Scientist: The target is a DNA-binding NtrC family response regulator from Sphingobacteriaceae.

Target sequence: MNAAFDKKIFIVDDDPFLTAMLEQILMEIGFTNLDLFADGKSCIQNIHQKPEIIFLDYQMEEMNGLDVLKKIKENSPETAVIFTTALEDLSIAMQSITHGSCDFLLKKNISRKEVESILSEILN

Starting minibinder sequence: SDEEAVREAEEELERLDDKEDEYMRRAEEAPKSELRDIFEEFLEEYSEELQRIVEKNKDNDAAKDVIQEFQEEKVVILLKFYLKYRRKLEKQ

Co-folded model of the target and the binder:
């Protein structure tokens, strides 16, 4: 949807390769309002911007993605959180759903098609 | 042995399948007003047991491969299905 392309999206992951790949995919789809954060603290410090969507990694130092998710939902409950995870952490992705994430994305499956599929479900 | 660890992991994963079957039967019998709570209880119990199985076998490569295959072939599909179902309930 063209009107959705200026929605604010956060990408939160301490892996710069993953954040660059997600940023590139989102830009190719057409999104223009992207911010990248390398840790949970910086994401939370900026949650007042009320992003519509956050791609959130689990494995981060100091604050893991579940801790960050809980704080996101306390401060911006309308934000759609997509939990990005490795396959070995799939049980944690399941737990994220009970804490309010709306979907998950396996790092091994990141592609334009998969990202578009998730976003179409969320933005519809 | 690797063979014994694989067999034990497979047995524990089969118990997860049994747990899903029990919750599906509960959901079929329950009023729609209870389905969200049944779903959340299921995810909580299932995820805790899956996490235990993963941690128990973290140092055995053969068992880890079996668990990863189960996660890719069953758990991902299960979770995507329940996410779509929950979204339908929230939009009503």
């Amino acid at each position: 949807m063209n009107a959705a392309f200026d929605k604010k999206i956060f990408i939160v992951d301490d892996d710069p390769f993953l954040t660059a790949m997600l940023e590139q995919i989102l830009m190719e789809i057409g999104f223009t309002n992207l911010d990248l954060f390398a840790d949970g603290k910086s994401c939370i410090q900026n949650i007042h911007q009320k992003p519509e969507i956050i791609f959130l990694d689990y494995q981060m130092e100091e604050m893991n993605g579940l801790d960050v998710l809980k704080k996101i939902k306390e401060n911006s409950p309308e934000t759609a959180v997509i939990f990005t995870t490795a396959l070995e952490d799939l049980s944690i992705a399941m737990q994220s759903i009970t804490h309010g994430s709306c979907d998950f994305l396996l790092k091994k499956n990141i592609s334009r098609k998969e990202v578009e599929s998730i976003l179409s479900e969320i933005l519809n | 042995s690797d063979e014994e660890a694989v067999r034990e992991a497979e047995e524990e994963l089969e118990r997860l399948d049994d747990k899903e079957d029990e919750y599906m039967r509960r959901a079929e019998e329950a009023p729609k007003s209870e389905l969200r709570d049944i779903f959340e209880e299921f995810l909580e119990e299932y995820s805790e047991e899956l996490q235990r199985i993963v941690e128990k076998n973290k140092d055995n490569d053969a068992a880890k491969d079996v668990i990863q295959e189960f996660q890719e072939e069953k758990v991902v599909i299960l979770l995507k299905f329940y996410l779509k179902y929950r979204r339908k309930l929230e939009k009503q």

All structures and outcomes here are computed predictions, so real binding may differ.

The first step is Y46R, in the binder's second helix, where the tyrosine rests against target M94. What happens?

Colleague: It is predicted to impair binding, so the starting design stays the running best. Arginine still meets target M94, and binder S47 gains hydrogen bonds, but binder R87 loses its salt bridge to target E121. An aromatic ring probably suits the greasy methionine better than a charged side chain does.

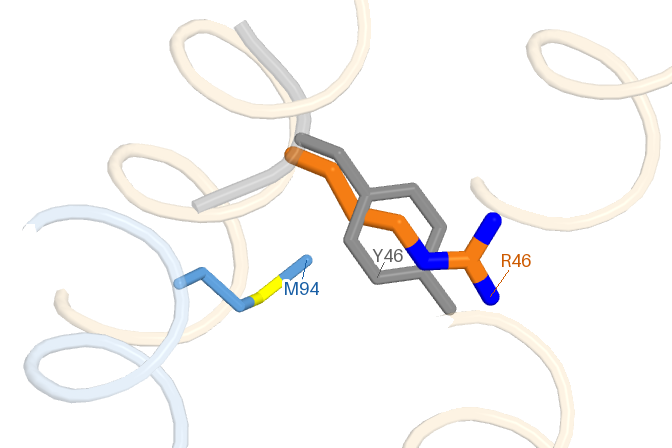
Y46R beside target M94, with the old side chain gray, the new one orange and the target's residues blue. Each close-up shows one of several predicted models, with close polar atoms joined by dashes; a bond that most other predictions lack is treated as absent in the text.

Scientist: What about E40Y, in the same helix? The glutamate only grazes target T98.

Colleague: The mutation is predicted to be harmless, with no real gain, and is not kept. The ring settles against target T98, while contacts elsewhere come and go, perhaps cancelling out.

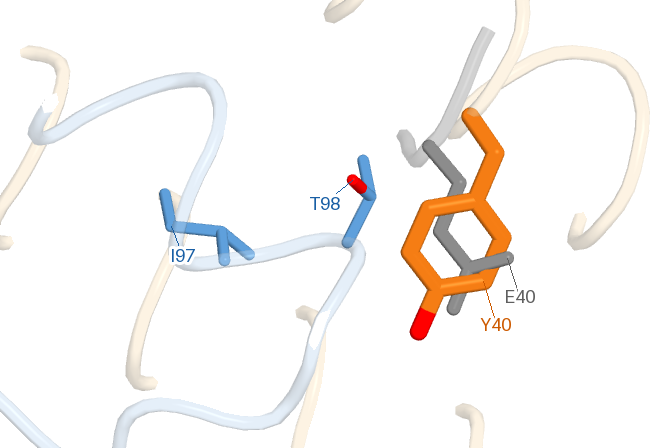
E40Y with target I97 and T98.

Scientist: Next is S47R/L79E. Binder S47 lies against target S91 and M94, and binder L79, in the third helix, contacts target L90, M94, I97 and F104.

Colleague: This pair is predicted to impair binding severely and is dropped. No reliable bound arrangement emerges. Burying a charge in that hydrophobic patch is a likely cause, though the bulky arginine could also crowd the interface.

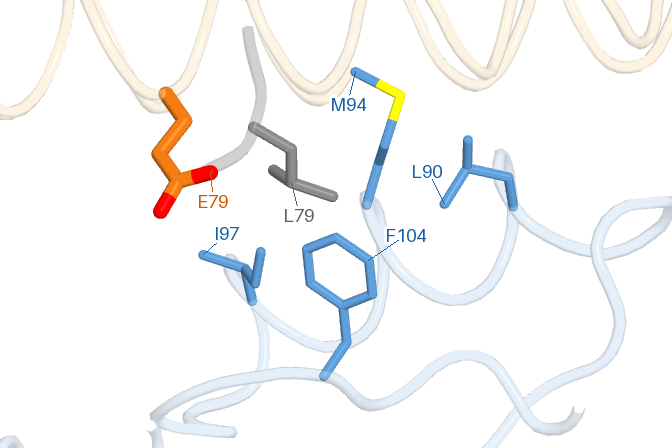
L79E laid onto the earlier design's pose, with target L90, M94, I97 and F104.

Scientist: How does Q71M/V75S fare? In the third helix, binder Q71 touches target L87 and L90 and hydrogen bonds to the former's backbone. Binder V75 meets target L90 and M94.

Colleague: It is predicted to improve binding and becomes the running best. Methionine gives up the hydrogen bond but stays against both leucines, while serine only brushes target L90 and M94. A flexible, nonpolar chain plausibly suits those leucines, but neither mutation appears alone, so the credit cannot be divided.

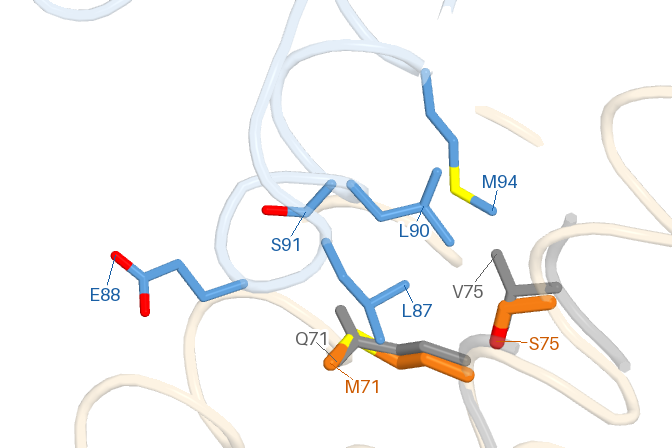
Q71M/V75S with target L87, E88, L90, S91 and M94.

Scientist: And Y82R/L83F? Binder Y82 has no lasting contact with the target, whereas binder L83 sits against target I97, D103 and F104.

Colleague: Together they are predicted to be very harmful, and neither is retained. The binder can no longer be placed with confidence. Phenylalanine may be too large for the leucine's space, or losing the tyrosine may disturb the binder's own packing.

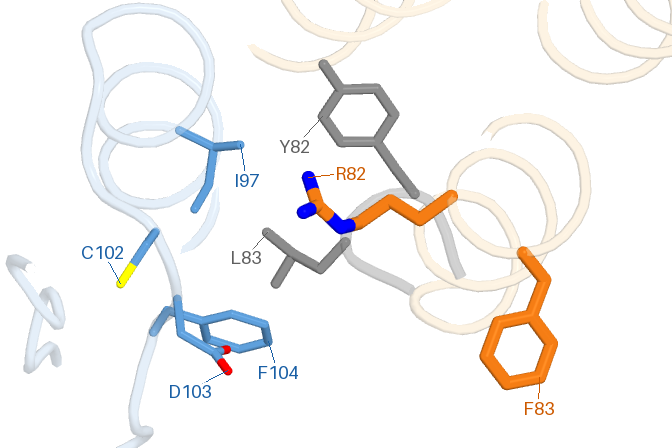
Y82R/L83F laid onto the earlier design's pose, with target I97, C102, D103 and F104.

Scientist: In the second helix we have E44Y/Q51T. Binder E44 has no regular partner on the target, and binder Q51 hydrogen bonds to target Q95.

Colleague: This step is predicted to impair binding greatly and is discarded. Tyrosine finds no partner either, and threonine bonds to target S91 instead. The shorter side chain may be unable to reach target Q95, although an indirect cost from the tyrosine is also possible.

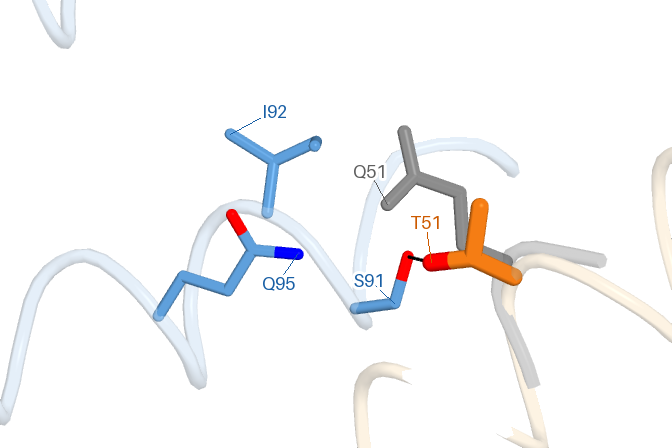
Q51T with target S91, I92 and Q95.

Scientist: What does Q68D do? That glutamine, in the binder's third helix, leans on target L87.

Colleague: Binding is predicted to be essentially unchanged, so the running best keeps its glutamine. Aspartate leans on the same leucine, suggesting that this contact depends little on the amide or on the extra length.

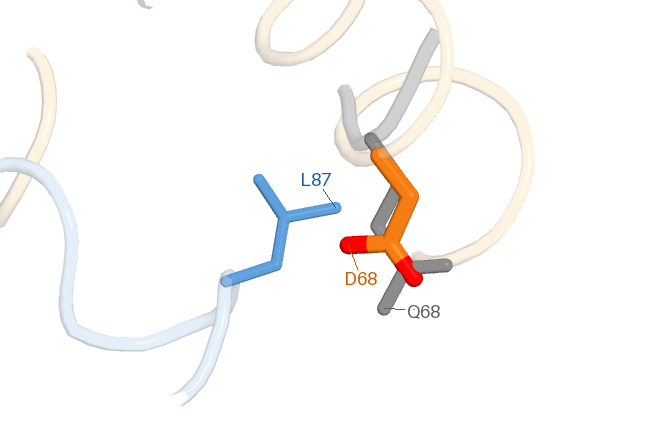
Q68D beside target L87.

Scientist: Now E40L/M71Y/Y82R/K91E. Binder E40 skims target T98, binder M71 contacts target L87 and L90, and the other two have no stable contacts across the interface.

Colleague: The combination is predicted to be severely harmful and is set aside. There is no dependable complex from which to read contacts. Tyrosine might fit poorly against the leucines, and Y82R has now appeared in two large setbacks, but no single cause is isolated.

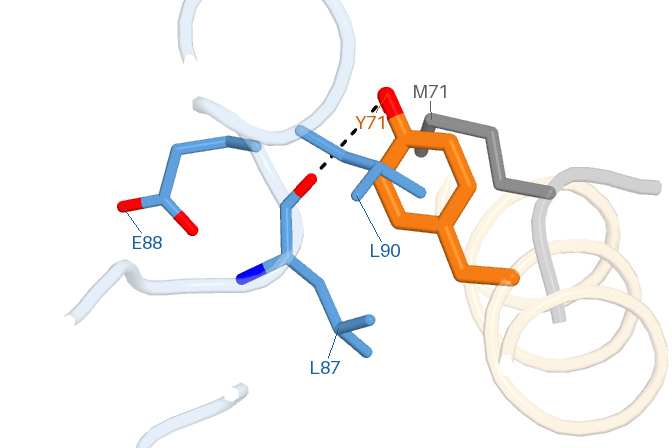
M71Y with target L87, E88 and L90.

Scientist: Then comes R86K/R87E, toward the end of the third helix. Binder R86 hydrogen bonds to the backbone of target I97 and S101, and binder R87 lies against target E121.

Colleague: These mutations are predicted to impair binding sharply, so both arginines stay. Lysine contacts target I97 and keeps that backbone bond, but loses the other. Glutamate makes no lasting contact. Repulsion from the acidic target E121 is a reasonable explanation, though the lysine's share is unknown.

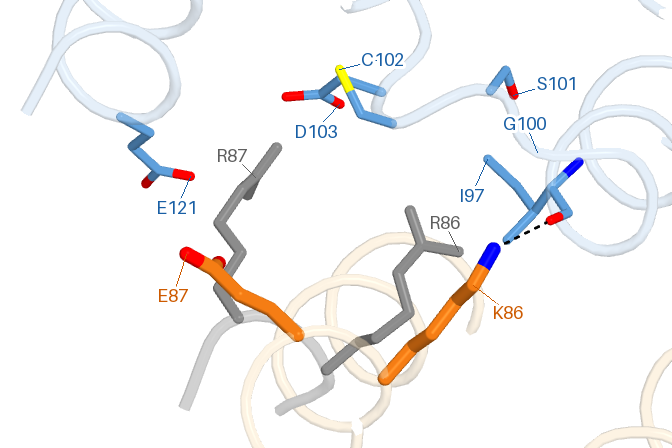
R86K/R87E with target I97, G100, S101, C102, D103 and E121.

Scientist: What is expected of E44P, where the binder's glutamate has no consistent target contact?

Colleague: Proline is predicted to be harmful and is not adopted. It makes only glancing contact with target T98. Because proline lacks the backbone hydrogen that helps hold a helix together, it probably distorts the binder's second helix.

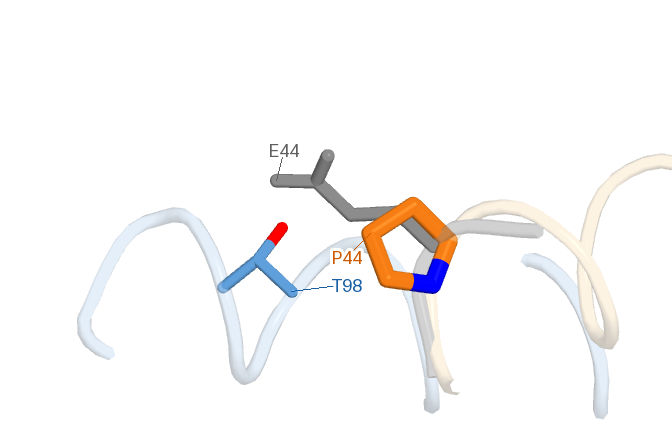
E44P near target T98.

Scientist: Consider L79V/K80R. In the running best, binder L79 touches target A93, M94 and F104. Binder K80 lies along target F104 and forms a salt bridge with target E114.

Colleague: The pair is predicted to impair binding and is left behind. Arginine keeps the lysine's contacts and adds a salt bridge to target D103 and a bond to the backbone of target F104. However, valine loses target A93, and binder L43 loses target I97. The thinner hydrophobic packing may outweigh the polar gains.

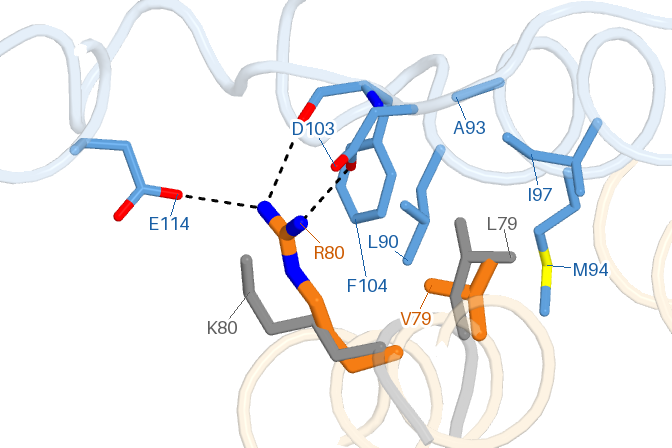
L79V/K80R with target L90, A93, M94, I97, D103, F104 and E114.

Scientist: How about E40M/L43F/S47A/L83A? Binder E40 grazes target T98, and binder L43 covers target I97 and T98. The serine meets target S91 and M94, and binder L83 meets target I97, D103 and F104.

Colleague: This set is predicted to be harmful, leaving the running best unchanged. Methionine still only grazes, phenylalanine holds no steady contact, binder A47 loses target S91, and binder A83 loses target F104. Binder R86 also loses its bonds to the target backbone. Some contacts form elsewhere, but they probably cannot make up for the packing of the two leucines.

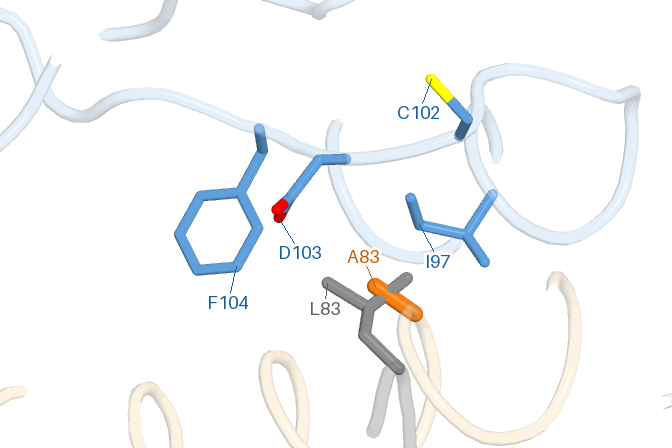
L83A with target I97, C102, D103 and F104.

Scientist: The next step is V54K/L79W. Binder V54, in the second helix, just reaches target E88, and binder L79 sits on target A93, M94 and F104.

Colleague: It is predicted to impair binding badly and is rejected. Lysine hydrogen bonds to target S91 and the backbone of target E88, while tryptophan contacts target L90, M94 and F104. Among other shifts, binder Q51 loses its bond to target Q95, binder K80 its bridge to target E114, and binder L43 its contact with target I97. The large ring may push the helices out of position, though the lysine could contribute.

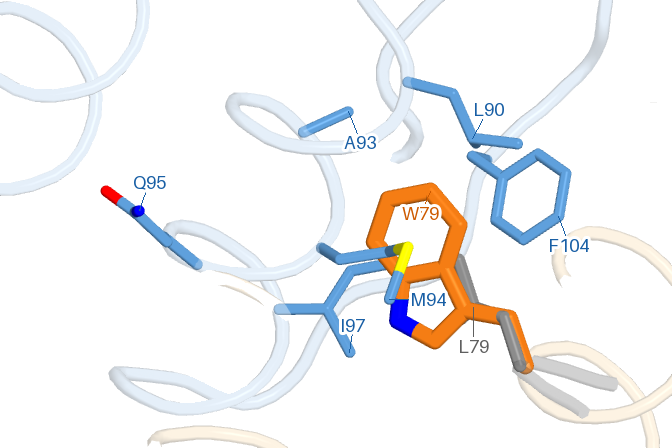
L79W with target L90, A93, M94, Q95, I97 and F104.

Scientist: And V54F/E72K? The valine again skims target E88, while binder E72 touches target L87 and forms a salt bridge with target K108.

Colleague: That change is predicted to be harmful and goes no further. Phenylalanine rests on target E88, and binder L50 loses target S91. The new lysine still touches target L87 but puts a positive charge near target K108. Turning attraction into repulsion is the likeliest cost.

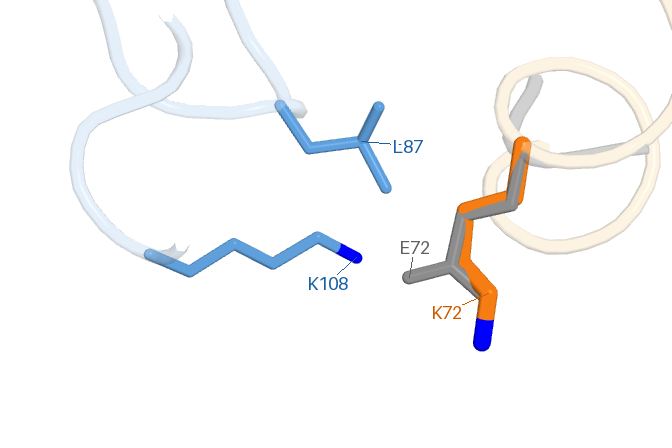
E72K with target L87 and K108.

Scientist: What happens with K80L alone? This is the binder lysine that lies along target F104 and pairs with target E114.

Colleague: Leucine is predicted to impair binding drastically, so lysine stays. No trustworthy bound structure results. With only one mutation, the effect belongs to this position. Leucine could offer nonpolar contact, but the acidic residues around target F104 seem to call for a positive charge.

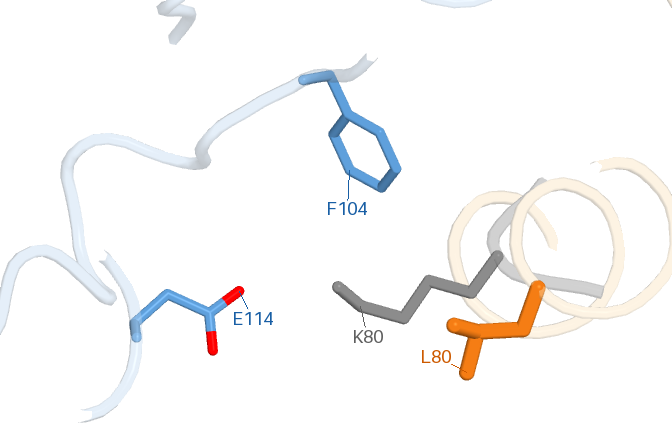
K80L laid onto the earlier design's pose, with target F104 and E114.

Scientist: Now Y46K/L50Y/E72F/L79F. Binder Y46 touches target M94, and binder L50 touches target S91 and M94. The glutamate engages target L87 and K108, and binder L79 meets target A93, M94 and F104.

Colleague: The four together are predicted to be highly harmful, and none is kept. The binder's placement becomes uncertain. Removing a salt bridge while adding three aromatic rings could spoil both the charge pairing and the fit.

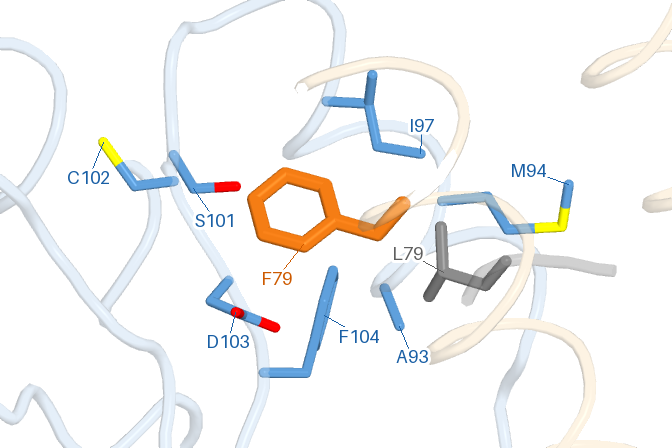
L79F with target A93, M94, I97, S101, C102, D103 and F104.

Scientist: What about R86M? The binder's arginine hydrogen bonds to the backbone of target I97 and S101.

Colleague: This mutation is predicted to be helpful, and it joins Q71M/V75S in the running best. Methionine has no lasting target contact, while binder L50 gains one with target L90. The contacts do not readily explain the improvement. Still, the backbone bonds appear dispensable, which casts more suspicion on R87E in the earlier R86K/R87E pair.

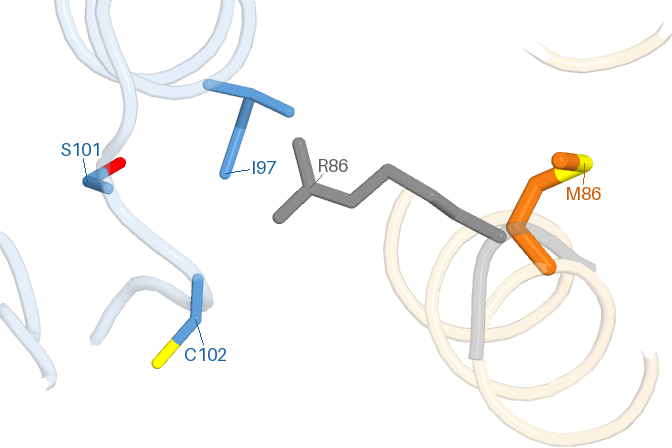
R86M with target I97, S101 and C102.

Scientist: Then there is R36E/E72W/L79V/L83W. Binder R36 brushes target I97, and binder E72 engages target L87 and K108. Binder L79 now touches target M94 and F104, and binder L83 touches target I97, D103 and F104.

Colleague: This step is predicted to impair binding severely and is dropped. No convincing complex forms. The lost salt bridge and the reshaping of both leucine sites are plausible causes, but their effects cannot be separated.

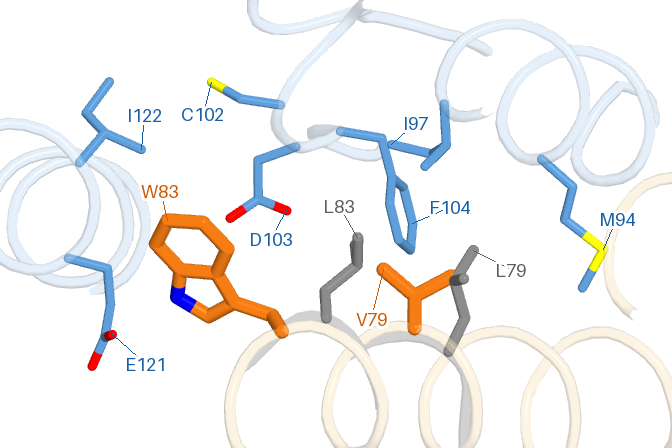
L79V/L83W laid onto the earlier design's pose, with target M94, I97, C102, D103, F104, E121 and I122.

Scientist: How does D18K/E40L/Q68D/S75L fare? Binder D18, in the first helix, has no regular target contact. Binder E40 now rests on target T98, binder Q68 on target L87, and the serine only brushes target L90 and M94.

Colleague: It is predicted to improve binding, and all four mutations enter the running best. Binder K18 has no steady partner, while binder L40 and D68 keep their predecessors' contacts. Binder L75 settles against target L90, which gains contact with binder L79 and loses binder L50. Binder E72 also packs against target K108. Fuller nonpolar packing may be responsible, since Q68D alone was neutral, but neither new leucine appears on its own.

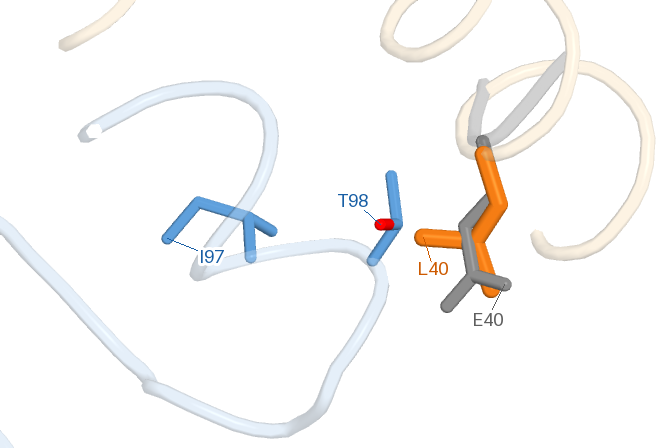
E40L with target I97 and T98.

Scientist: Which design is best overall?

Colleague: The one carrying D18K/E40L/Q68D/Q71M/V75L/R86M relative to the start. It is predicted to bind far better than the starting design, with a confidently modelled interface.

Its sequence is: SDEEAVREAEEELERLDKKEDEYMRRAEEAPKSELRDIFLEFLEEYSEELQRIVEKNKDNDAAKDVIDEFMEEKLVILLKFYLKYMRKLEKQ

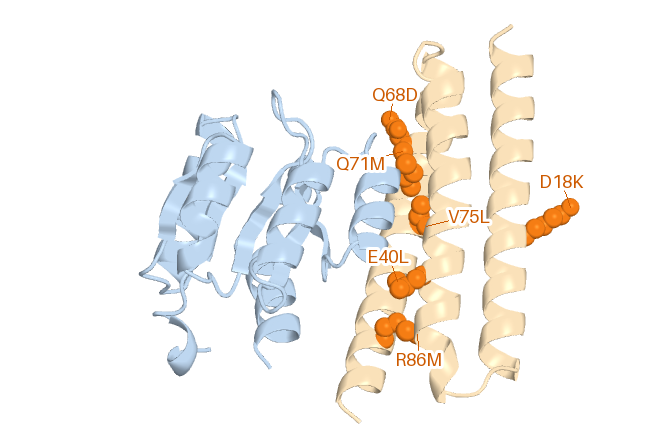
The whole final complex, with the target pale blue, the binder pale orange and the side chains that differ from the start as orange spheres.

Scientist: So what does this target want from a binder?

Colleague: The predictions favor two helices laying mostly medium-sized nonpolar side chains over target L87, L90, M94, I97, T98 and F104. Binder L43, V76, L79 and L83 supply that packing, with Y46 on the target's methionine. Binder L40, M71 and L75 extend it, though each arrived with other mutations, and serine at binder position 75 also featured in a gain. Binder S47 and L50 cover target S91, and binder Q51 reaches target Q95.

Around this patch, they favor complementary charges: binder E72 opposite target K108, binder K80 by target D103 and E114, and binder R87 by target D103 and E121. The evidence is clearest for binder K80. At binder position 86, methionine is favored over arginine despite the lost hydrogen bonds.

They disfavor reversing or removing those paired charges, putting charge on the hydrophobic patch, and placing proline in the second helix. Every variant that replaced binder L79 or L83 also fared worse, always alongside other mutations, so leucine remains the best-supported choice at both.